Biochemist: The target is a type II toxin-antitoxin system RelE/ParE family toxin from Sphingobacteriaceae: MNHILRYSPDAETDLDEIDEYYTDISSSVVKNFFKEFFETIAFIEQDPKLFQVRYRGIRIAPMYRYPYGIHYIHNQNSITILRVLHTKRYFK

The starting binder is a nanobody, numbered sequentially along its chain: QVQLQESGGGLVQAGGSLRVSCAASGRTSNLKFVAWFRQAPGKEREFLAAMFRNGVPFYGDSVRGRFTISRDYAKNSVDLQLDGLRPEDTAVYYCAATDRYGSPYDYGDYLYWGQGTQVTVSS

A model of the two together, with the target as the first chain:
């Protein structure tokens, strides 16, 4: 990897809340969510400009099987994951 | 802190199998990932597999479905089953772990490392 990957405190909180929420529903759902999440992170690392800028330099990588988006910024050699939000909560 | 101890390395004939195990001790309750990497002489450290805390596995492209990561609850270990071994798989195999979110694939995101176990595959 040529990019420094960082998670904001808000993104870490988002992921902890998602983990807790789906674990209460189904262990298979939460496992599949995180499988796709980290695979999507890998796509972002391979091509950080693949997803278009939406506002303030922020890009959103949509997840395929879950109604969530990964909000991130890319500057030179760094990628910062800002939020992981349900589509109903975008732009919050 | 977290301590990691690998076991199960050794000498095996091409086409054979080994299982390497990673036992974690210390403050393990907050670990996000436990992973396996390897390093052959003169090469960079290579990602093989990782397990997220909820049990989901991730695999590197180089192992082509030959390696399987699993958790052994009886031994409290994260194991890597190495099948279809080839001389090119000869390396020191390292267990790594982190309590941070990051990428499962990047060795730079791992905070704790074992001392490694040698796997040698002869023709």
């Amino acid at each position: 990897m040529n990019h420094i990957l960082r998670y904001s405190p808000d993104a870490e909180t988002d992921l902890d809340e998602i983990d807790e929420y789906y674990t209460d529903i189904s262990s298979s759902v939460v496992k599949n969510f995180f499988k796709e999440f980290f695979e999507t992170i890998a796509f972002i690392e391979q091509d950080p400009k693949l997803f278009q800028v939406r506002y303030r330099g922020i890009r959103i990588a949509p997840m395929y099987r879950y109604p969530y988006g990964i909000h991130y910024i890319h500057n030179q050699n760094s990628i910062t994951i800002l939020r992981v939000l349900h589509t109903k909560r975008y732009f919050k | 802190q977290v301590q990691l101890q690998e076991s199960g390395g050794g000498l095996v004939q091409a086409g054979g199998s080994l299982r390497v195990s990673c036992a974690a001790s210390g403050r393990t309750s907050n670990l996000k990932f436990v992973a396996w990497f390897r390093q052959a002489p003169g090469k960079e450290r290579e990602f093989l597999a990782a397990m997220f805390r909820n049990g989901v596995p991730f695999y590197g492209d180089s192992v082509r479905g030959r390696f399987t990561i699993s958790r052994d609850y009886a031994k409290n270990s994260v194991d890597l089953q190495l099948d279809g071994l080839r001389p090119e798989d000869t390396a020191v195999y390292y267990c790594a772990a982190t309590d941070r979110y990051g990428s499962p694939y990047d060795y730079g995101d791992y905070l704790y490392w074992g001392q490694g176990t040698q796997v040698t595959v002869s023709s």

Where does it sit?

Structural biologist: Mostly on a helical surface with an adjoining strand. The structures and outcomes here all come from prediction, with no laboratory measurement. Binder F33 in CDR1, F52 and F58 in CDR2, and Y101 and P104 in CDR3 surround target F38. Y101 also touches target Y7, E12 and L15, while binder R53 pairs with the target's acidic D16 and D19.

Biochemist: What happens with F33V/F52Y/T98A/G108N?

Structural biologist: This mutant is predicted to bind far worse. The smaller V33 loses target F38, and Y52 keeps it but leaves target F34. The pose shifts, and binder Y101 loses its hydrogen bond to target D16. CDR3 positions 98 and 108 make no lasting contact before or after. No single replacement can be blamed.

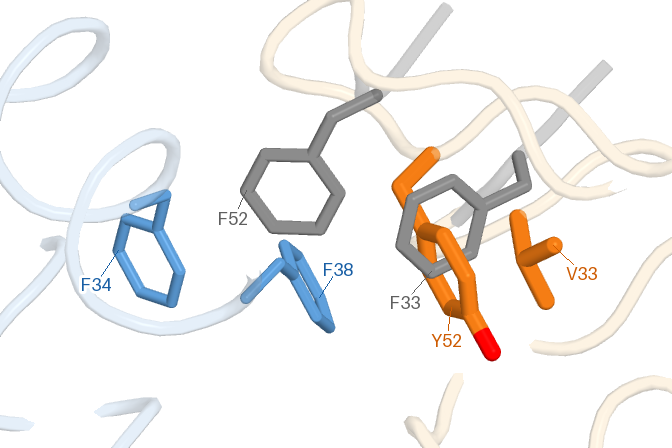
F52Y and F33V beside target F34 and F38, with old side chains gray, new ones orange and target residues blue. These views use one predicted model apiece and draw its polar contacts as dashes; the discussion ignores those that don't recur across predictions.

Biochemist: And F52Y alone?

Structural biologist: It ranks lower than the start. Tyrosine lies against target F34 and F38 just as phenylalanine does, so the contacts don't explain the drop. Possibly its hydroxyl loses water without finding a partner.

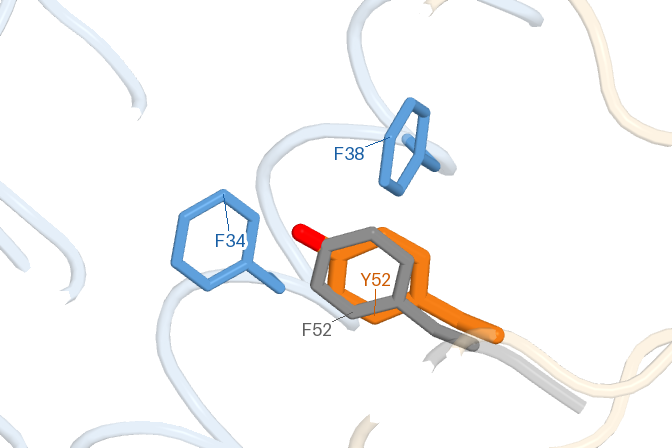
F52Y beside target F34 and F38.

Biochemist: How does F33M/Y105H fare?

Structural biologist: It is predicted to destabilize the complex greatly. The original rings rest on target F38 and, for CDR3's Y105, on target A42. The mutant has no reliable placement, so its contacts can't be read.

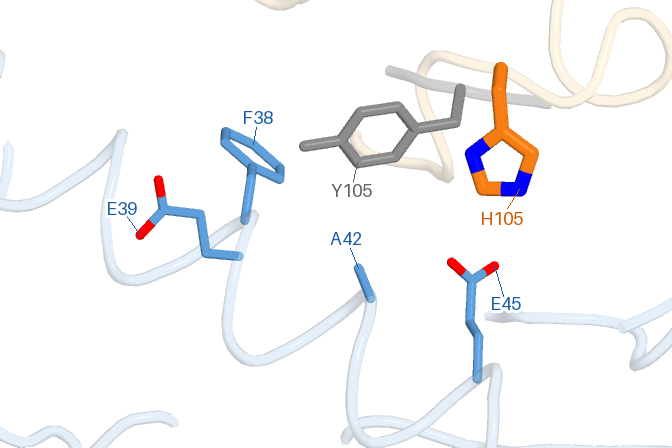
Y105H with target F38, E39, A42 and E45.

Biochemist: What about F33I/N54Y/G55P/D106S?

Structural biologist: That ranks far lower. I33 misses target F38. In CDR2, N54 has a backbone hydrogen bond and packing with target K31, whereas Y54 only grazes S27, V30 and K31. P55, like the glycine, merely brushes K31, and position 106 stays off the target. Binder Y101 also leaves target F38, and a new salt bridge from binder K32 to target D16 apparently cannot compensate.

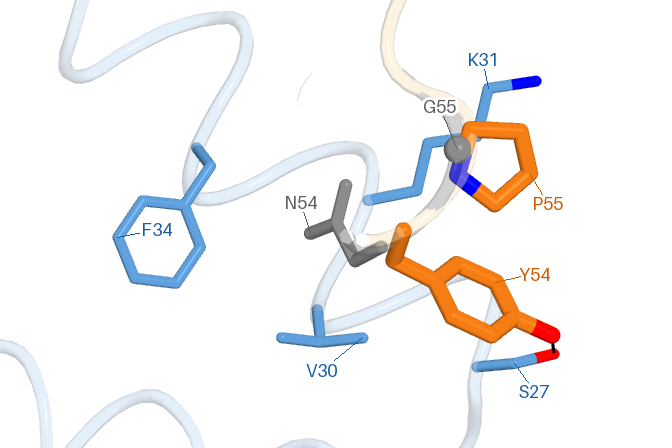
N54Y and G55P with target S27, V30, K31 and F34.

Biochemist: Take F33V/F52H/F58H/S103N.

Structural biologist: Predicted binding is much worse, and the model finds no trustworthy arrangement. Three phenylalanines around target F38 become smaller or more polar, which plausibly weakens the hydrophobic core. The replacement of S103, at the edge near target L5 and E45, can't be judged separately.

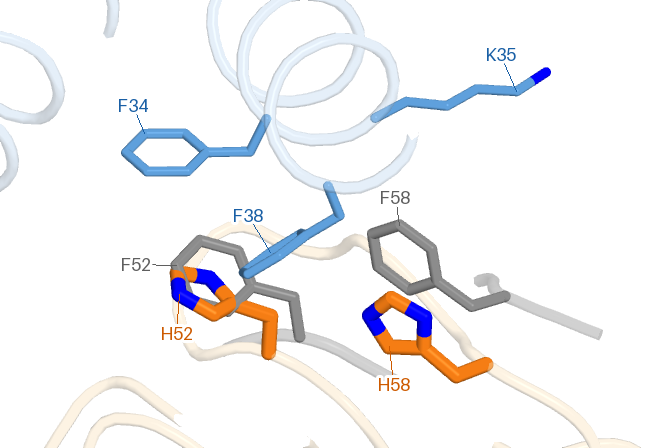
F52H and F58H with target F34, K35 and F38.

Biochemist: What does N54D do?

Structural biologist: Its rank is essentially unchanged. Aspartate gives up asparagine's contacts with target K31 and brings a negative charge near target D19, while binder Y101 comes off target F38. That looks unfavorable, and the contacts don't show why it is tolerated.

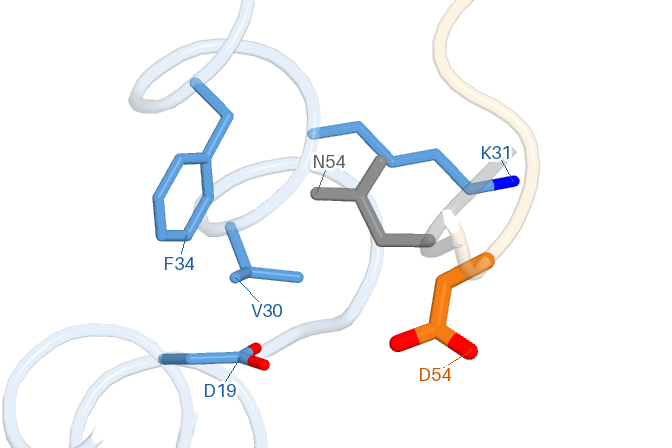
N54D with target D19, V30, K31 and F34.

Biochemist: And F52Y/N54Q/T98S/S103N?

Structural biologist: This is predicted to bind better and becomes the best design so far. Y52 stays on target F34 and F38 and now hydrogen-bonds to target D19. Q54, longer than asparagine, trades target K31 for hydrogen bonds to D19 and T23 and packing on D19 and V30. N103 reaches target A42 and hydrogen-bonds to E45, while S98 makes no stable contact. Binder P57 gains a backbone hydrogen bond to target K35. F52Y alone ranks lower, so its value may depend on the hydroxyl finding a partner, but the credit belongs to the set.

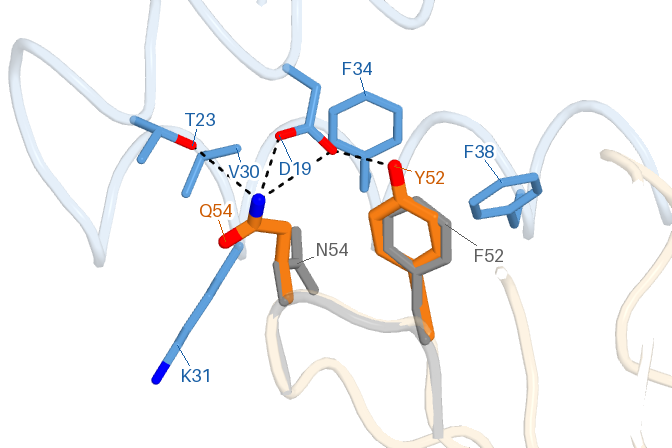
N54Q and F52Y with target D19, T23, V30, K31, F34 and F38.

Biochemist: On that background, what about D99P/D106N?

Structural biologist: The pair is predicted to stabilize the complex, and both carry forward. In CDR3, D106 now sits near the like-charged target E45, and the neutral N106 hydrogen-bonds to it instead. Position 99 stays off the target, though proline may stiffen the loop. Binder K32 also gains a salt bridge to target D16. Relieving repulsion is a plausible reason, but neither replacement is isolated.

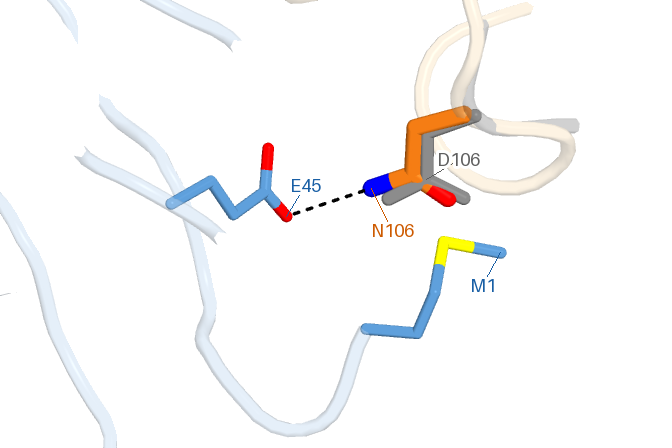
D106N with target M1 and E45.

Biochemist: How about Q54W/R100N?

Structural biologist: It ranks level with the best design so far, which stays. W54 keeps a hydrogen bond to target D19, loses the one to T23, and spreads across T23, V30 and K31. In CDR3, N100 gives up arginine's salt bridge to target E12, and binder Y52 loses its bond to target D19. Extra packing may offset the polar losses.

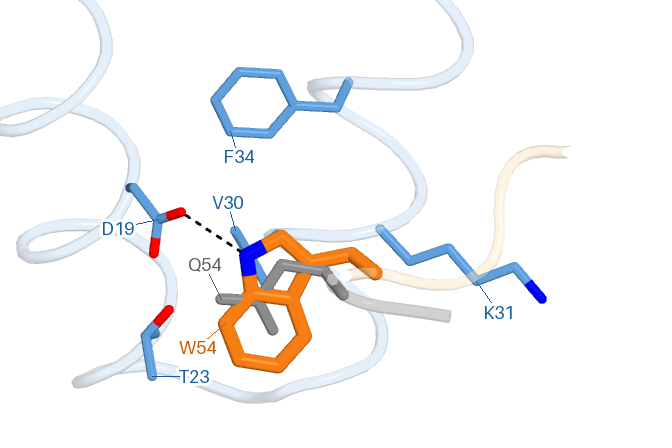
Q54W with target D19, T23, V30, K31 and F34.

Biochemist: What comes of Y52F/Y101L?

Structural biologist: The mutant is predicted to bind far worse. F52 keeps its packing but has no hydroxyl for target D19. L101 still touches target Y7 and E12, yet loses L15, F38 and the hydrogen bond to D16. Binder K32 and Q54 lose polar contacts too. Leucine probably lacks tyrosine's reach as well as its polar tip, although either replacement could contribute.

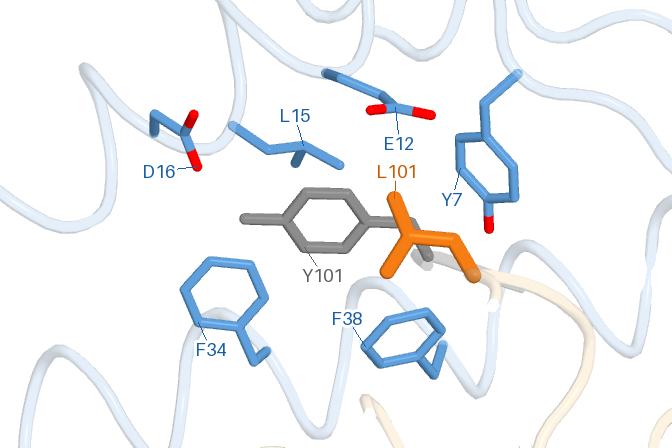
Y101L with target Y7, E12, L15, D16, F34 and F38.

Biochemist: And K32S/F58L/N106L/D109E?

Structural biologist: It ranks far below the best design so far. S32 loses the salt bridge to target D16, L58 leaves target K35 and F38, and L106 cannot hydrogen-bond to target E45. Binder F33 and Y52 also lose parts of their aromatic packing. In CDR3, E109 swaps proximity to target E45 for a salt bridge with target R6, which doesn't rescue the combination.

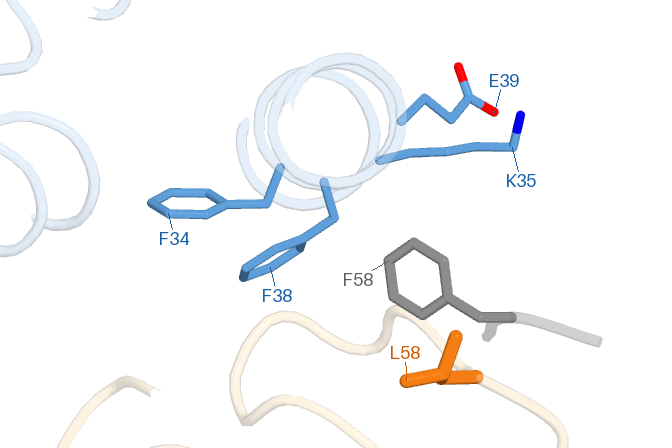
F58L with target F34, K35, F38 and E39.

Biochemist: What does P57E give?

Structural biologist: Worse predicted binding. The backbone hydrogen bond to target K35 survives, but nearby binder Q54 loses its bonds to target D19 and T23. Proline's constrained backbone may help position CDR2.

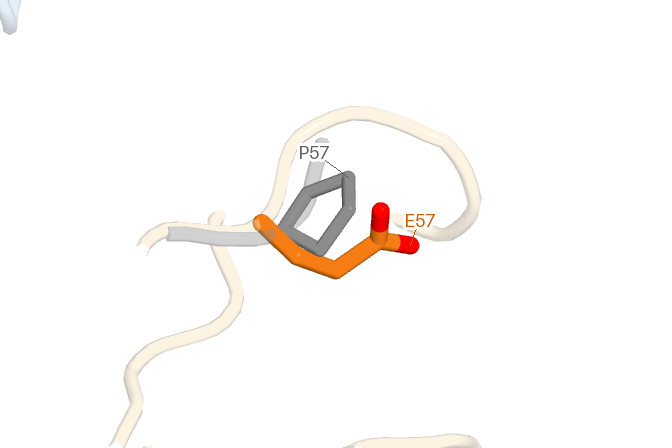
P57E, with no target residue close enough to be drawn.

Biochemist: And P57Q/N103V?

Structural biologist: The rank hardly moves. Q57 loses the backbone bond to target K35. V103 trades target A42 and E45 for hydrophobic contact with target L5, and binder Y105 takes over hydrogen bonding to E45. Either glutamine is tolerated at 57 or the CDR3 changes cover its cost.

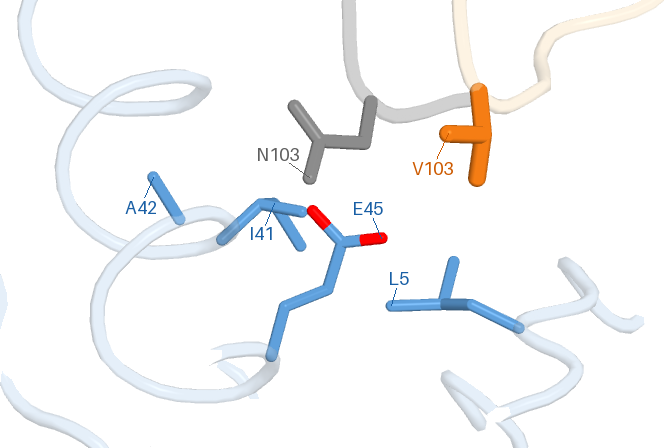
N103V with target L5, I41, A42 and E45.

Biochemist: What about F33V by itself?

Structural biologist: It is predicted to bind about as well, and is not kept. Valine loses target F38, binder Y52 loses target D19 and F34, and binder Q54 trades its bond to target T23 for packing on F34. Those losses leave the tie unexplained. The ring at 33 seems dispensable in this background, so it can't be assumed to explain the earlier drops.

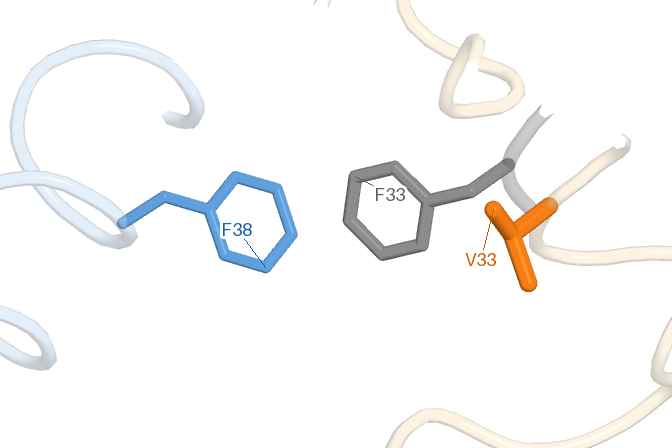
F33V beside target F38.

Biochemist: How does F33Y/F58S/Y101T/D109F do?

Structural biologist: It is predicted to destabilize the complex severely, with no dependable pose. Serine and threonine replace large rings bordering target F38, so lost packing is a reasonable guess. The added hydroxyl at 33 and the ring replacing the charge at 109 can't be assessed separately.

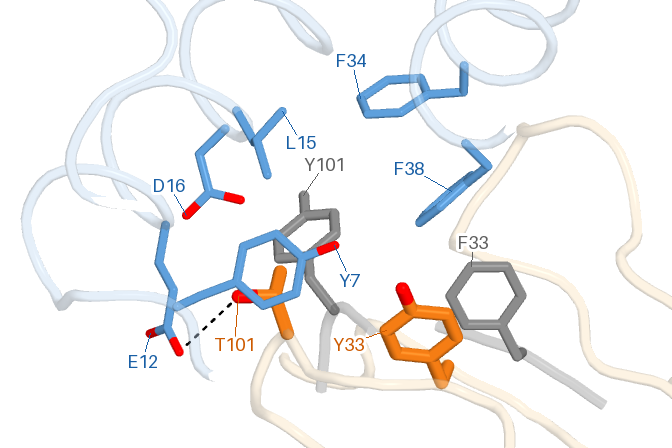
Y101T and F33Y with target Y7, E12, L15, D16, F34 and F38.

Biochemist: And P57T?

Structural biologist: This mutant ranks lower. Threonine only skims target K35, without the backbone hydrogen bond, and binder Q54 loses target D19. Both single replacements of this proline disturb Q54, suggesting a role in loop shape, though the level result with P57Q/N103V shows it isn't strictly required.

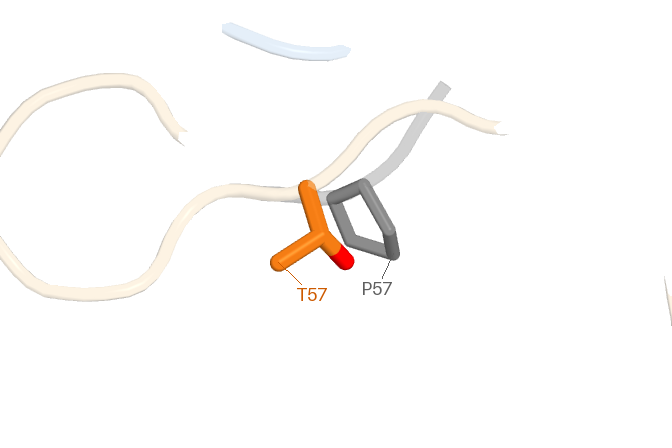
P57T, with no target residue near enough to be drawn.

Biochemist: What happens with R53K/D109S?

Structural biologist: Predicted binding stays about the same. K53 keeps the positive charge but loses arginine's salt bridge to target D19, and binder K32 loses target D16. S109 removes a negative charge near target E45, so a gain there may balance those losses.

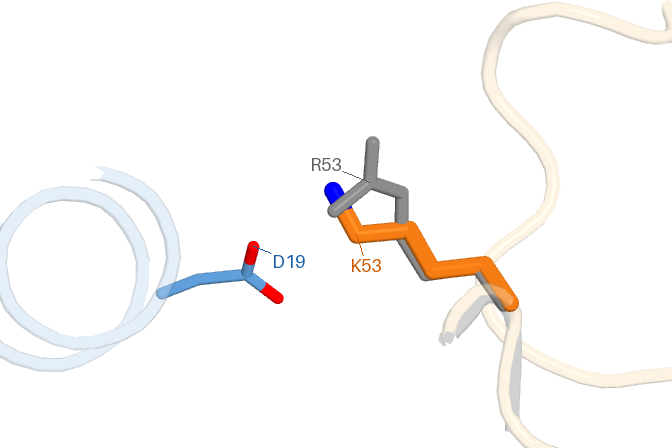
R53K beside target D19.

Biochemist: And D109E alone?

Structural biologist: It is predicted to bind better and is kept. Aspartate sits close to target E45, whereas glutamate just brushes target L5. The longer side chain probably carries the same charge away from the repulsion. The salt bridge to target R6 seen in K32S/F58L/N106L/D109E doesn't appear here.

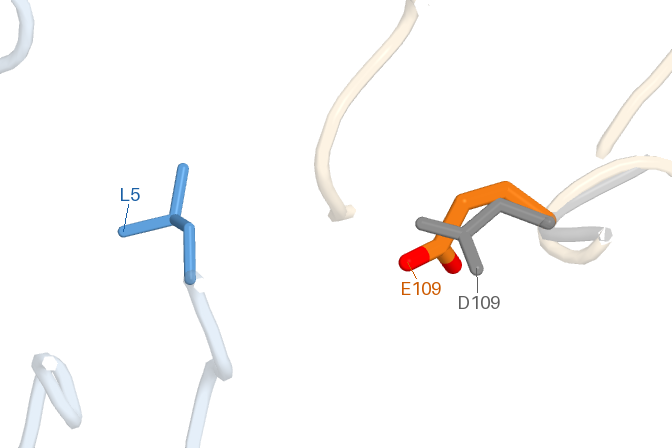
D109E beside target L5, with the old binder laid onto the new pose.

Biochemist: Which design is best overall?

Structural biologist: That one, carrying F52Y/N54Q/T98S/D99P/S103N/D106N/D109E. It ranks far higher than the start, with a confidently predicted interface: QVQLQESGGGLVQAGGSLRVSCAASGRTSNLKFVAWFRQAPGKEREFLAAMYRQGVPFYGDSVRGRFTISRDYAKNSVDLQLDGLRPEDTAVYYCAASPRYGNPYNYGEYLYWGQGTQVTVSS

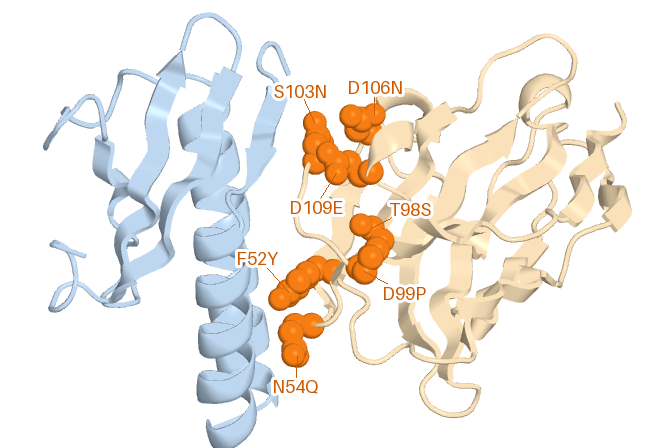
The whole final complex, with the target pale blue, the binder pale orange and side chains that differ from the start as orange spheres.

Biochemist: So what does this target want from a binder?

Structural biologist: The predictions favor hydrophobic cover for target F34 and F38, supplied by binder F33, Y52, V56 and F58, and a large aromatic at binder 101 against target Y7, E12 and L15. Valine is tolerated at 33, but every mutant replacing F58 or Y101 ranks far lower, though always alongside other replacements.

Around that core, they favor positive charges and hydrogen-bond donors facing the target's acids. Binder K32 meets target D16, R53 meets D19 and R100 meets E12, although some of these bridges can go in combination without a net cost. Binder Y52 and Q54 both bond to target D19, with Q54 also reaching T23.

Near target E45, the predictions favor keeping negative charge at a distance, with a neutral amide at binder 106 and glutamate over aspartate at 109. The hydrogen bonds from binder N103 and N106 to E45 don't persist in the final interface, so avoiding repulsion may matter more than making them. They argue against replacing binder P57 alone with glutamate or threonine, adding a hydroxyl at 52 without a partner, and stripping several rings from around target F38 at once.